The target is MIP18 family-like domain-containing protein.

Target sequence: MAKVTKEQVYDAIRTVIDPEVGFNLVDLGLIYDVDIDEENNVHVKMTLSTRGCPLHQMMQQWVKEAVEKIPGVKDVTVEIVWDPPWNISMASDVVKKALGAQ

Starting antibody Fv, heavy chain (HC) then light chain (LC), each numbered sequentially from its first residue: VH: QVQLQQSGAELAKPGASVNLSCKASGYTYTEYKDHWVKQRPGQGLEWIGYILPYRDYASYNQQFKDKATLTADKSSSTAYMQLSRLTYEDSSVYYCARSPVLFLTSSGYEVVWGTGTTVTVSS VL: DVLMTQIPLSLPVSLGDQASISCRSSQNLLNLYGINFLEWYLQKPGQSPKLLIYKGSNRASGVPDRFSGSGSGTDFTLKISRVEAEDLGVYYCFQTLHYPYTFGSGTKLEIK

This is the structural model for those sequences.
Amino acid sequence: MAKVTKEQVYDAIRTVIDPEVGFNLVDLGLIYDVDIDEENNVHVKMTLSTRGCPLHQMMQQWVKEAVEKIPGVKDVTVEIVWDPPWNISMASDVVKKALGAQ
Amino acid sequence: QVQLQQSGAELAKPGASVNLSCKASGYTYTEYKDHWVKQRPGQGLEWIGYILPYRDYASYNQQFKDKATLTADKSSSTAYMQLSRLTYEDSSVYYCARSPVLFLTSSGYEVVWGTGTTVTVSS
Amino acid sequence: DVLMTQIPLSLPVSLGDQASISCRSSQNLLNLYGINFLEWYLQKPGQSPKLLIYKGSNRASGVPDRFSGSGSGTDFTLKISRVEAEDLGVYYCFQTLHYPYTFGSGTKLEIK
């Protein structure tokens, strides 16, 4: 079984778009960590911009599904974390410029 | 230009169900929301919910979750709403509206509305 | 649910007047990304609504520059610098940050 890389996981998550703002979750800075064990089990830590919003919770599921499509991936766990609190400096330069936060 | 064509007027009895459709013509975006909105005669607008056809996801106003069922057919660019267990309070005009994801369109942000479908519930 | 309060509910004008419509939200509509999730719509008699303003202040394509939106957070204003006959109808504000999405009660712009 080919080793799954962090780059493959981030690329899969880039296909997940926040439909409220139209940027992918990696560019928004919502993905805090990706860990891949020796058996290709993937653990993603991500945050949400708003607690309890059903759409944002569904994005957690969309991340799980996107990563599960990578050939060789076994189990996928997506954990929601709130620390550190998200801020605009975590977003990519493209997102910061588009949102006028420069 | 995107246009939304809604199905024709419905006359139904209390307790029945109706199926409304909303067909888009023109450009098709990869990510968009298809909203449904209720307007009683002479009244304001009420948001029912939306569907994200490319994500198989619908969000409902809680007031309508046991009334409305939203579906979509991506291949025909058509959104559907079923209204069930009709009462006289369901007599209204129902609009569909399509909004693109805010930053994915090169033509700016536009929301296109259908012309509305009148549902009349009468014994 | 987020309550959207519009003032006034009825706004009689003469053609050529300046008009101003207020929309107040019971919750903050500015998200963490700095976007105001507030839209303005006009519904002319017998027609479906049409988008005028998005993100609180951006004019939609094809909307004349006599329409302007301002405000942020909880207080928003739509202004019409010179009312024309085609501007008559009911104006709604609409928030899309908090679920469920909610419309204001409407402001009817009509001839004196």

All structures and all effects on binding described here were computed, not measured in the laboratory.

If L102I and F103M were introduced together into HC, binding to the target was predicted to weaken greatly. Both residues sit in CDR-H3. In the starting design, the reference here, HC F103 packed against the target's V21, F23 and L99, while HC L102 only grazed the target's E20. The double mutant gave no reliable placement on the target, so its new contacts could not be read. Exchanging an aromatic ring for a flexible, unbranched side chain at HC 103 may have contributed, but the pair did not show which mutation did the harm. The reference was unchanged.

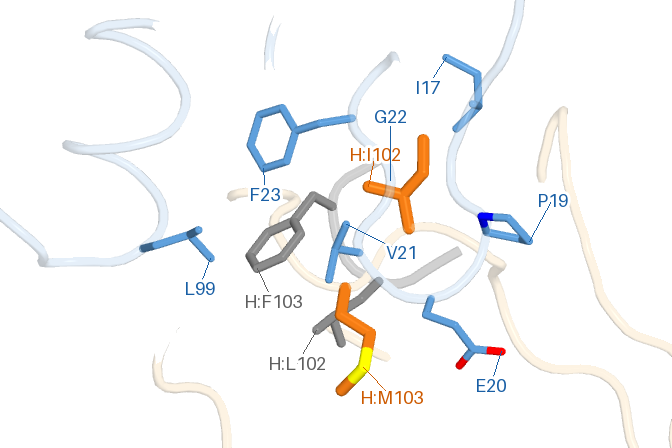
HC L102I and F103M, laid onto the earlier design's pose, with old side chains in gray, new ones in orange and target residues in blue, including E20, V21, F23 and L99. In every panel, a dashed line is a polar contact in that particular model; the discussion ignores those that don't recur across predictions.

The short version for K33F in CDR-H1 with R55T in CDR-H2, both in HC: likely much worse binding. In the reference, HC K33 formed a salt bridge with the target's E20 and packed on P19. HC R55 hydrogen-bonded through its side chain to the backbone of T15 and lay against W62. Both mutations removed a positive charge, and phenylalanine cannot form a salt bridge with E20, which plausibly hurt. The model could not settle on a bound arrangement for the mutant, and the two effects remained entangled. The starting design stayed in place.

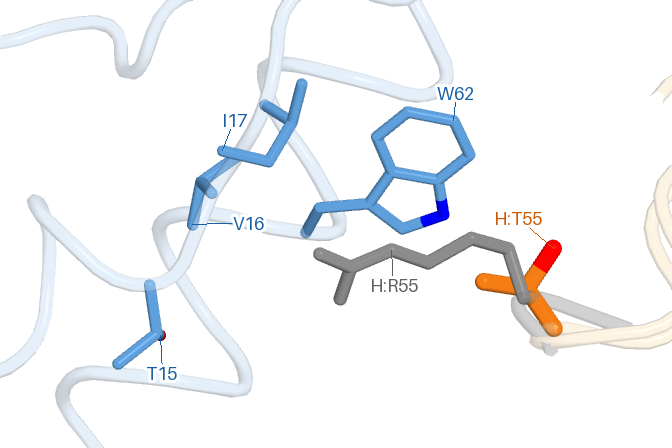
HC R55T, shown with the target's T15, V16, I17 and W62.

Adding Y33N to LC was predicted to make binding much weaker. LC Y33, in CDR-L1, had packed on the target's V21, L28, W86 and L99, a largely hydrophobic group. Asparagine is smaller and polar, so it probably could not replace the tyrosine's nonpolar surface there. No dependable complex was predicted for this mutant, which leaves the loss of those contacts an inference rather than an observation. The reference was retained.

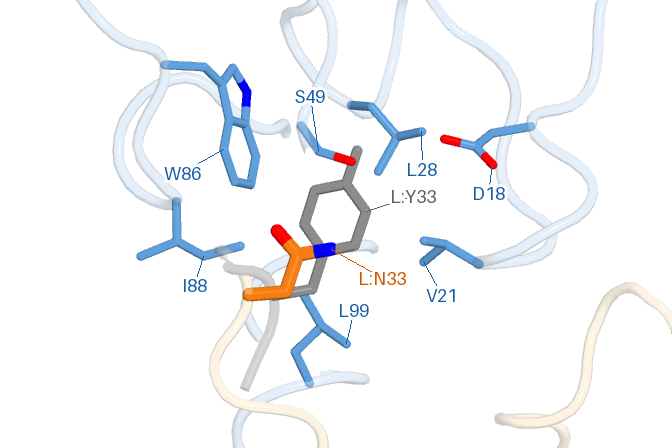
LC Y33N, shown with target residues including V21, L28, W86 and L99.

Predicted engagement of the target by the mutant carrying HC L102I and LC Y33M intensified. LC M33 kept the packing of the tyrosine it replaced, on the target's V21, L28, W86 and L99. Methionine is nonpolar, which likely suited this pocket better than asparagine would. HC I102 now packed on the target's I17, where leucine had made only slight contact with E20. Nearby, HC K33 gained a side-chain hydrogen bond to the backbone of P19, and HC F103 gained a backbone-to-backbone hydrogen bond with G22 and packing on it, though it gave up V21. The two mutations were not separated, so neither earned the credit alone. This double mutant became the new reference.

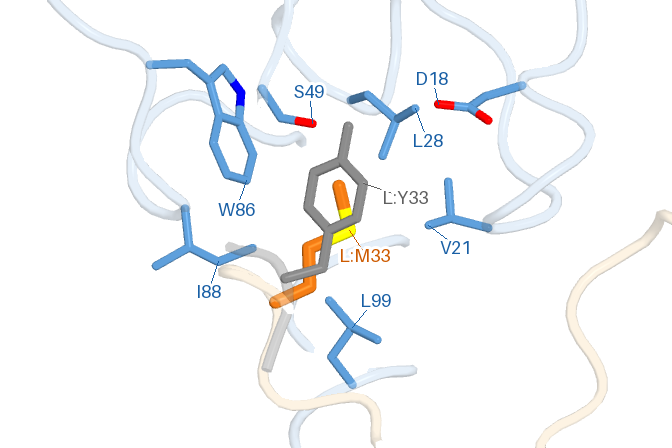
LC Y33M, shown with target residues including V21, L28, W86 and L99.

The HC L52N mutant showed greatly reduced predicted binding to the target. In the reference, HC L52 in CDR-H2 packed on the target's P19 and W62. Asparagine is similar in size to leucine but polar, so the likely cost was hydrophobic contact with those two residues. The model offered no trustworthy position for the mutant against the target, so the fate of the contacts stayed unknown. The mutation was not carried forward.

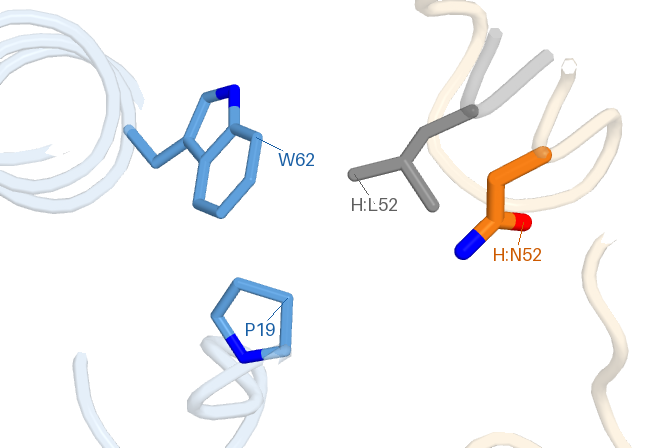
HC L52N, shown with the target's P19 and W62.

If F103M was introduced into HC on its own, binding to the target was predicted to weaken. The reference phenylalanine packed on the target's G22, F23, A98 and L99, and its backbone hydrogen-bonded to that of G22. The methionine mutant kept the backbone hydrogen bond but lost the side-chain packing. This isolated the mutation that had earlier been paired with L102I, now in a changed background. The likely reason is that methionine lacks the aromatic ring that had filled this hydrophobic site. The reference kept phenylalanine.

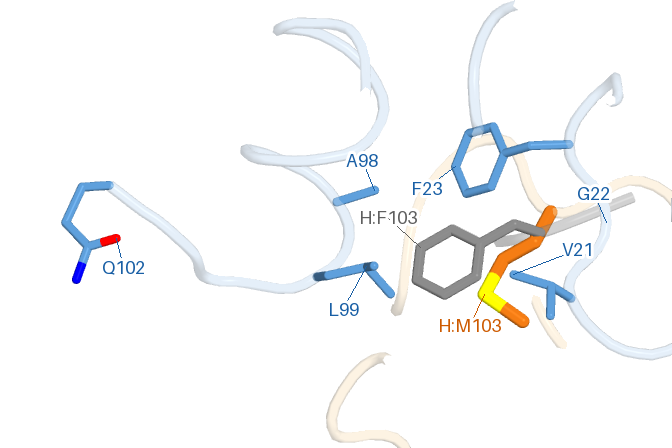
HC F103M, shown with target residues including G22, F23, A98 and L99.

The short version for HC R55S: likely much worse binding. HC R55 had used its side chain to hydrogen-bond to the backbone of the target's T15 and to pack on W62. Serine is short and uncharged, so it probably could not cover the same ground, even though it can still form hydrogen bonds. The mutant complex was too uncertain to yield contacts. Unlike the earlier R55T mutant, this one changed nothing else, so the large predicted loss belonged to position 55 alone. Arginine remained in the reference.

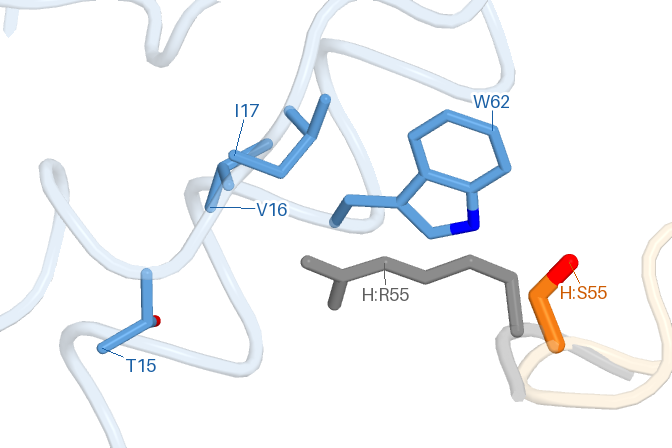
HC R55S, shown with the target's T15, V16, I17 and W62.

Adding Y57F to HC was predicted to make binding weaker. This CDR-H2 residue packed on the target's L55, M58 and W62, both as tyrosine and as phenylalanine. The listed contacts therefore do not explain the loss. The mutation removed only a hydroxyl group, so that polar group may have been useful in a way the contacts did not reveal. The reference kept its tyrosine.

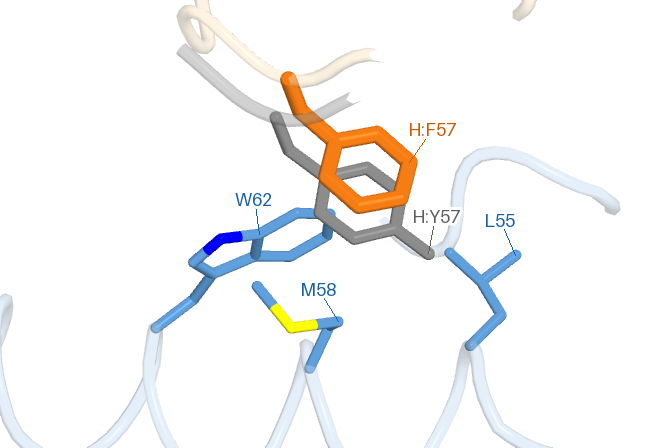
HC Y57F, shown with the target's L55, M58 and W62.

Predicted engagement of the target by the HC T105D mutant persisted essentially unchanged. Position 105 lies in CDR-H3, but neither threonine nor aspartate held a lasting contact with the target. A new negative charge there was apparently tolerated, probably because the side chain was not part of the working interface. With nothing gained, the reference stayed as it was.

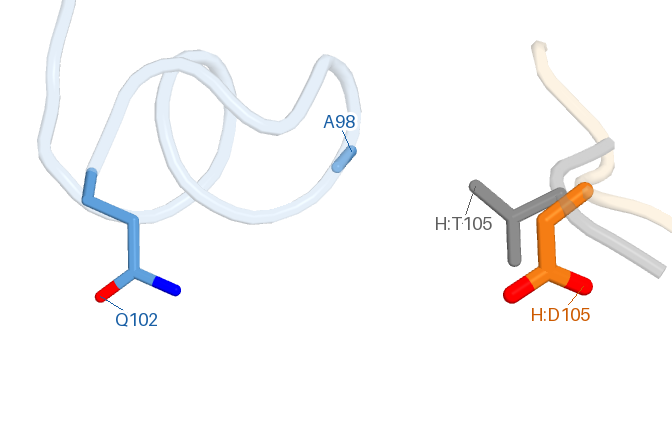
HC T105D, shown with the target's A98 and Q102.

The HC E31I mutant showed improved predicted binding to the target. In CDR-H1, HC E31 had packed on the target's I17; isoleucine packed on both I17 and P19. A nonpolar side chain probably suited these nonpolar neighbors better than a charged one. The surroundings also shifted. HC Y54 gained packing on I17 and a side-chain hydrogen bond to its backbone, and HC V101 gained packing on G22. In exchange, HC K33 lost its packing on P19 and its hydrogen bond to that residue's backbone, and HC R55 lost its hydrogen bond to the backbone of T15. The mutation was carried forward in a new reference.

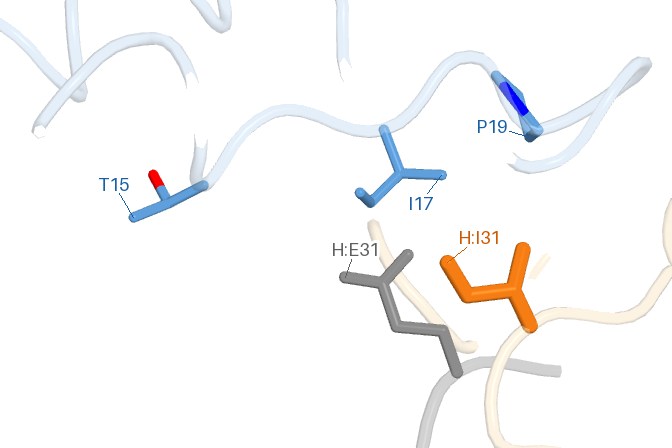
HC E31I, shown with the target's T15, I17 and P19.

If HC F103M and LC L32N were introduced together, binding to the target was predicted to weaken. HC F103 had packed on the target's V21, F23, A98 and L99; methionine packed only on G22. In CDR-L1, LC L32 had packed on S49, T50 and W82. Asparagine kept S49 and the backbone-to-backbone hydrogen bond with it, and added side-chain hydrogen bonds to the backbones of L48 and S49, but lost T50 and W82. Elsewhere, HC I31 lost P19 and HC I102 lost a backbone-to-backbone hydrogen bond with E20, while LC M33 gained V21. The reduced hydrophobic packing at HC 103 again offered a plausible reason, but the separate effect of L32N stayed unknown. Neither mutation was kept.

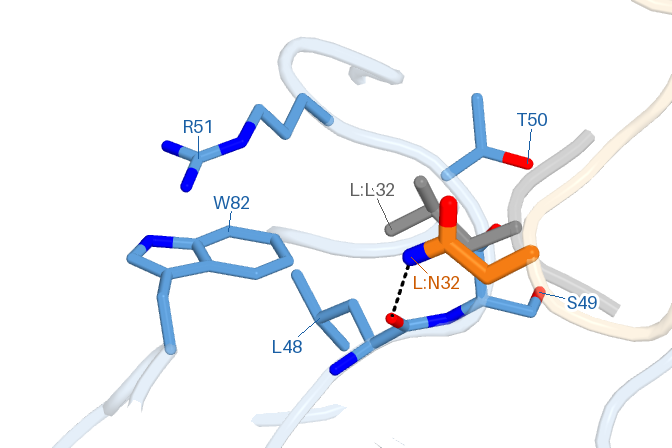
LC L32N, shown with the target's L48, S49, T50, R51 and W82.

The short version for HC T105P: likely no change in binding. As with aspartate, neither the old nor the new side chain at this CDR-H3 position made a stable contact with the target. There was some rearrangement in LC: L32 gained W86 but lost T50 and its backbone hydrogen bond with S49, while M33 gained L99 and lost L30. These exchanges may roughly have balanced. The reference retained threonine.

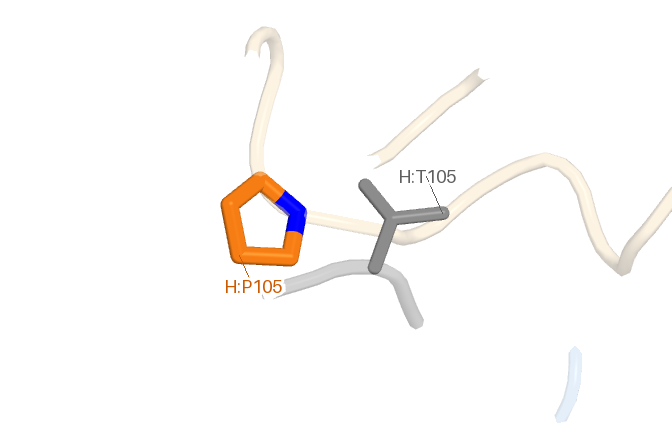
HC T105P, with the old binder laid onto the new pose and no target residue close enough to be drawn.

Adding K55T to LC was predicted to make binding tighter. LC K55, in CDR-L2, had no lasting contact with the target, and threonine came only lightly near Q102. LC L32 even lost its packing on T50. The contacts therefore do not account for the improvement. Removing a positive charge that had no partner on the target may have helped, but that is only a possibility. The mutant became the new reference.

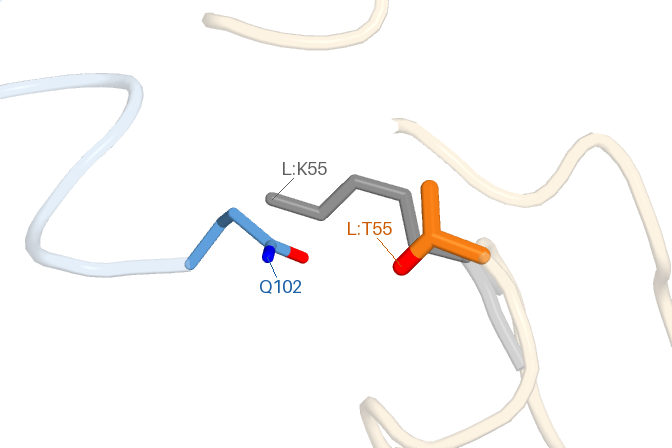
LC K55T, shown with the target's Q102.

Predicted engagement of the target by the mutant carrying HC R55K and LC M33Y waned. HC K55 preserved both the positive charge and the packing on the target's W62. LC Y33 kept L28, S49 and W86, gained V21 and L99, and lost L30, while LC L32 lost W82. The contact changes pointed in both directions and gave no clear cause. Because the mutations came together, the loss could not be assigned to either. The reference kept HC R55 and LC M33.

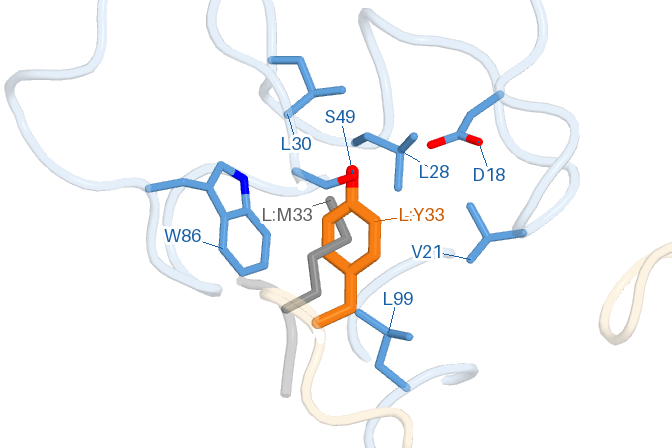
LC M33Y, shown with target residues including V21, L28, L30, W86 and L99.

The HC R55N mutant showed greatly reduced predicted binding to the target. Asparagine still packed on W62, as arginine had, so that contact alone was evidently not enough. The mutation did remove a long, positively charged side chain, a plausible source of the loss. Around it, HC K33 gained packing on P19 and a side-chain hydrogen bond to its backbone, and HC Y57 gained W62. Against this, HC I31 lost P19, HC V101 lost E20, and HC I102 lost its backbone hydrogen bond with E20. Arginine stayed in the reference.

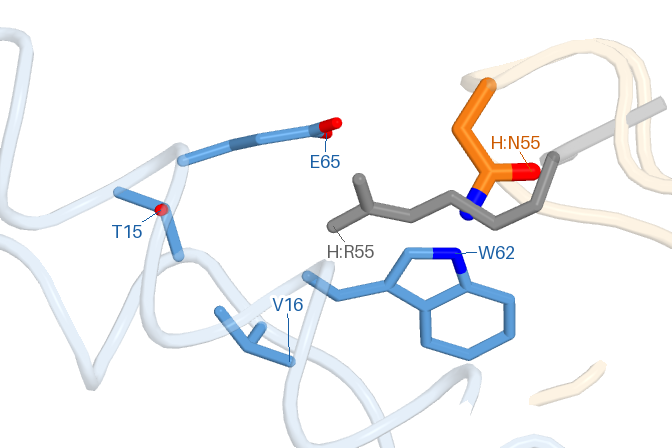
HC R55N, shown with the target's T15, V16, W62 and E65.

If Y50R was introduced into HC, binding to the target was predicted to weaken. HC Y50, in CDR-H2, had made only slight contact with the target's L55, whereas arginine formed a salt bridge with E20. HC K33 already had a salt bridge with E20, so a second positive charge may have added little. Other gains were HC K33 hydrogen-bonding to the backbone of P19, HC Y57 packing on W62 and LC L32 packing on T50; LC Y99 lost C53. On balance, the contacts do not explain the decline. The mutation was set aside.

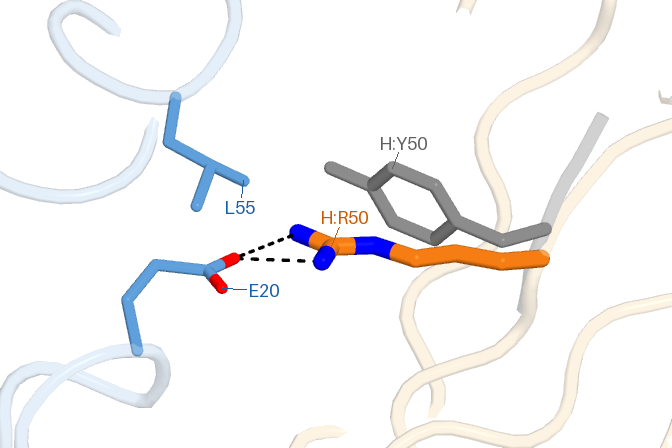
HC Y50R, shown with the target's E20 and L55.

The short version for L52D with Y57R, both in CDR-H2 of HC: likely much worse binding. HC L52 had packed on the target's P19, and HC Y57 on L55 and M58. Both mutations put charge where nonpolar target residues had been met, an unfavorable exchange in general and a likely reason here. The prediction did not converge on a credible complex, and the pair could not be divided into separate effects. The reference was left unchanged.

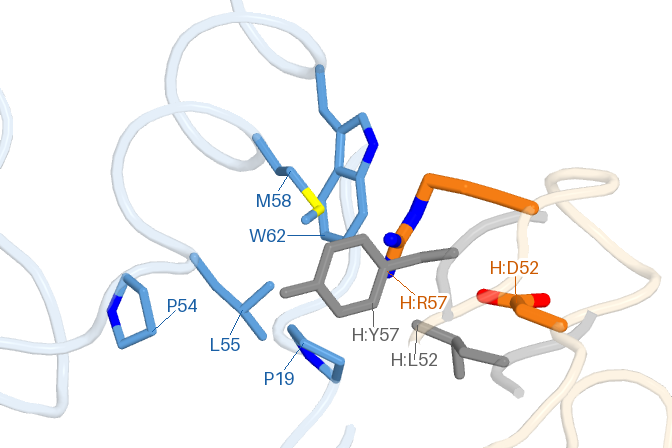
HC L52D and Y57R, shown with the target's P19, P54, L55, M58 and W62.

The best design overall was therefore the reference carrying E31I and L102I in HC and Y33M and K55T in LC. Its binding was predicted to be far better than that of the starting design.

Final design, HC then LC: VH: QVQLQQSGAELAKPGASVNLSCKASGYTYTIYKDHWVKQRPGQGLEWIGYILPYRDYASYNQQFKDKATLTADKSSSTAYMQLSRLTYEDSSVYYCARSPVIFLTSSGYEVVWGTGTTVTVSS VL: DVLMTQIPLSLPVSLGDQASISCRSSQNLLNLMGINFLEWYLQKPGQSPKLLIYTGSNRASGVPDRFSGSGSGTDFTLKISRVEAEDLGVYYCFQTLHYPYTFGSGTKLEIK

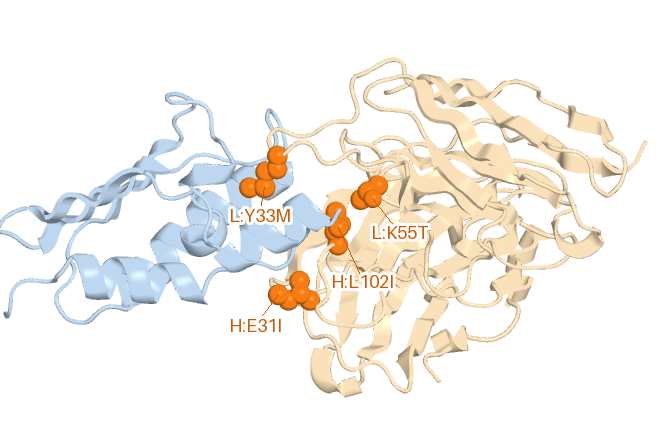
The whole final complex, with the target in pale blue, the binder in pale orange and the side chains that differ from the starting design as orange spheres.

For this target, the predictions favor a mostly hydrophobic interface with a few well-placed polar and charged groups. At HC 31, isoleucine suited the target's I17 and P19 better than glutamate. HC 52 should stay leucine against P19: asparagine alone was predicted to be very damaging, and aspartate failed in a pair. HC 103 calls for phenylalanine against the hydrophobic group that includes F23 and L99, since methionine lost ground alone and in both pairs.

HC 55 favors arginine near W62. Serine and asparagine each carried a large predicted loss, threonine failed alongside K33F, and lysine was tried only beside another mutation. Tyrosine is preferred at HC 57, where even phenylalanine was weaker. HC K33 is worth keeping for its salt bridge with E20, although its replacement was never tested alone. Adding arginine at HC 50 for the same partner did not help.

At LC 33, asparagine was strongly disfavored. Methionine looks preferable to tyrosine, but both comparisons included a second mutation. The benefit of isoleucine at HC 102 is likewise unseparated from that of LC M33. Threonine is favored over lysine at LC 55 for reasons the contacts leave open, and HC 105 appears tolerant, having accepted aspartate and proline without a clear change. Above all, the predictions advise against placing polar or charged side chains where the target offers nonpolar surface, and against assuming that a new hydrogen bond or salt bridge will by itself improve binding.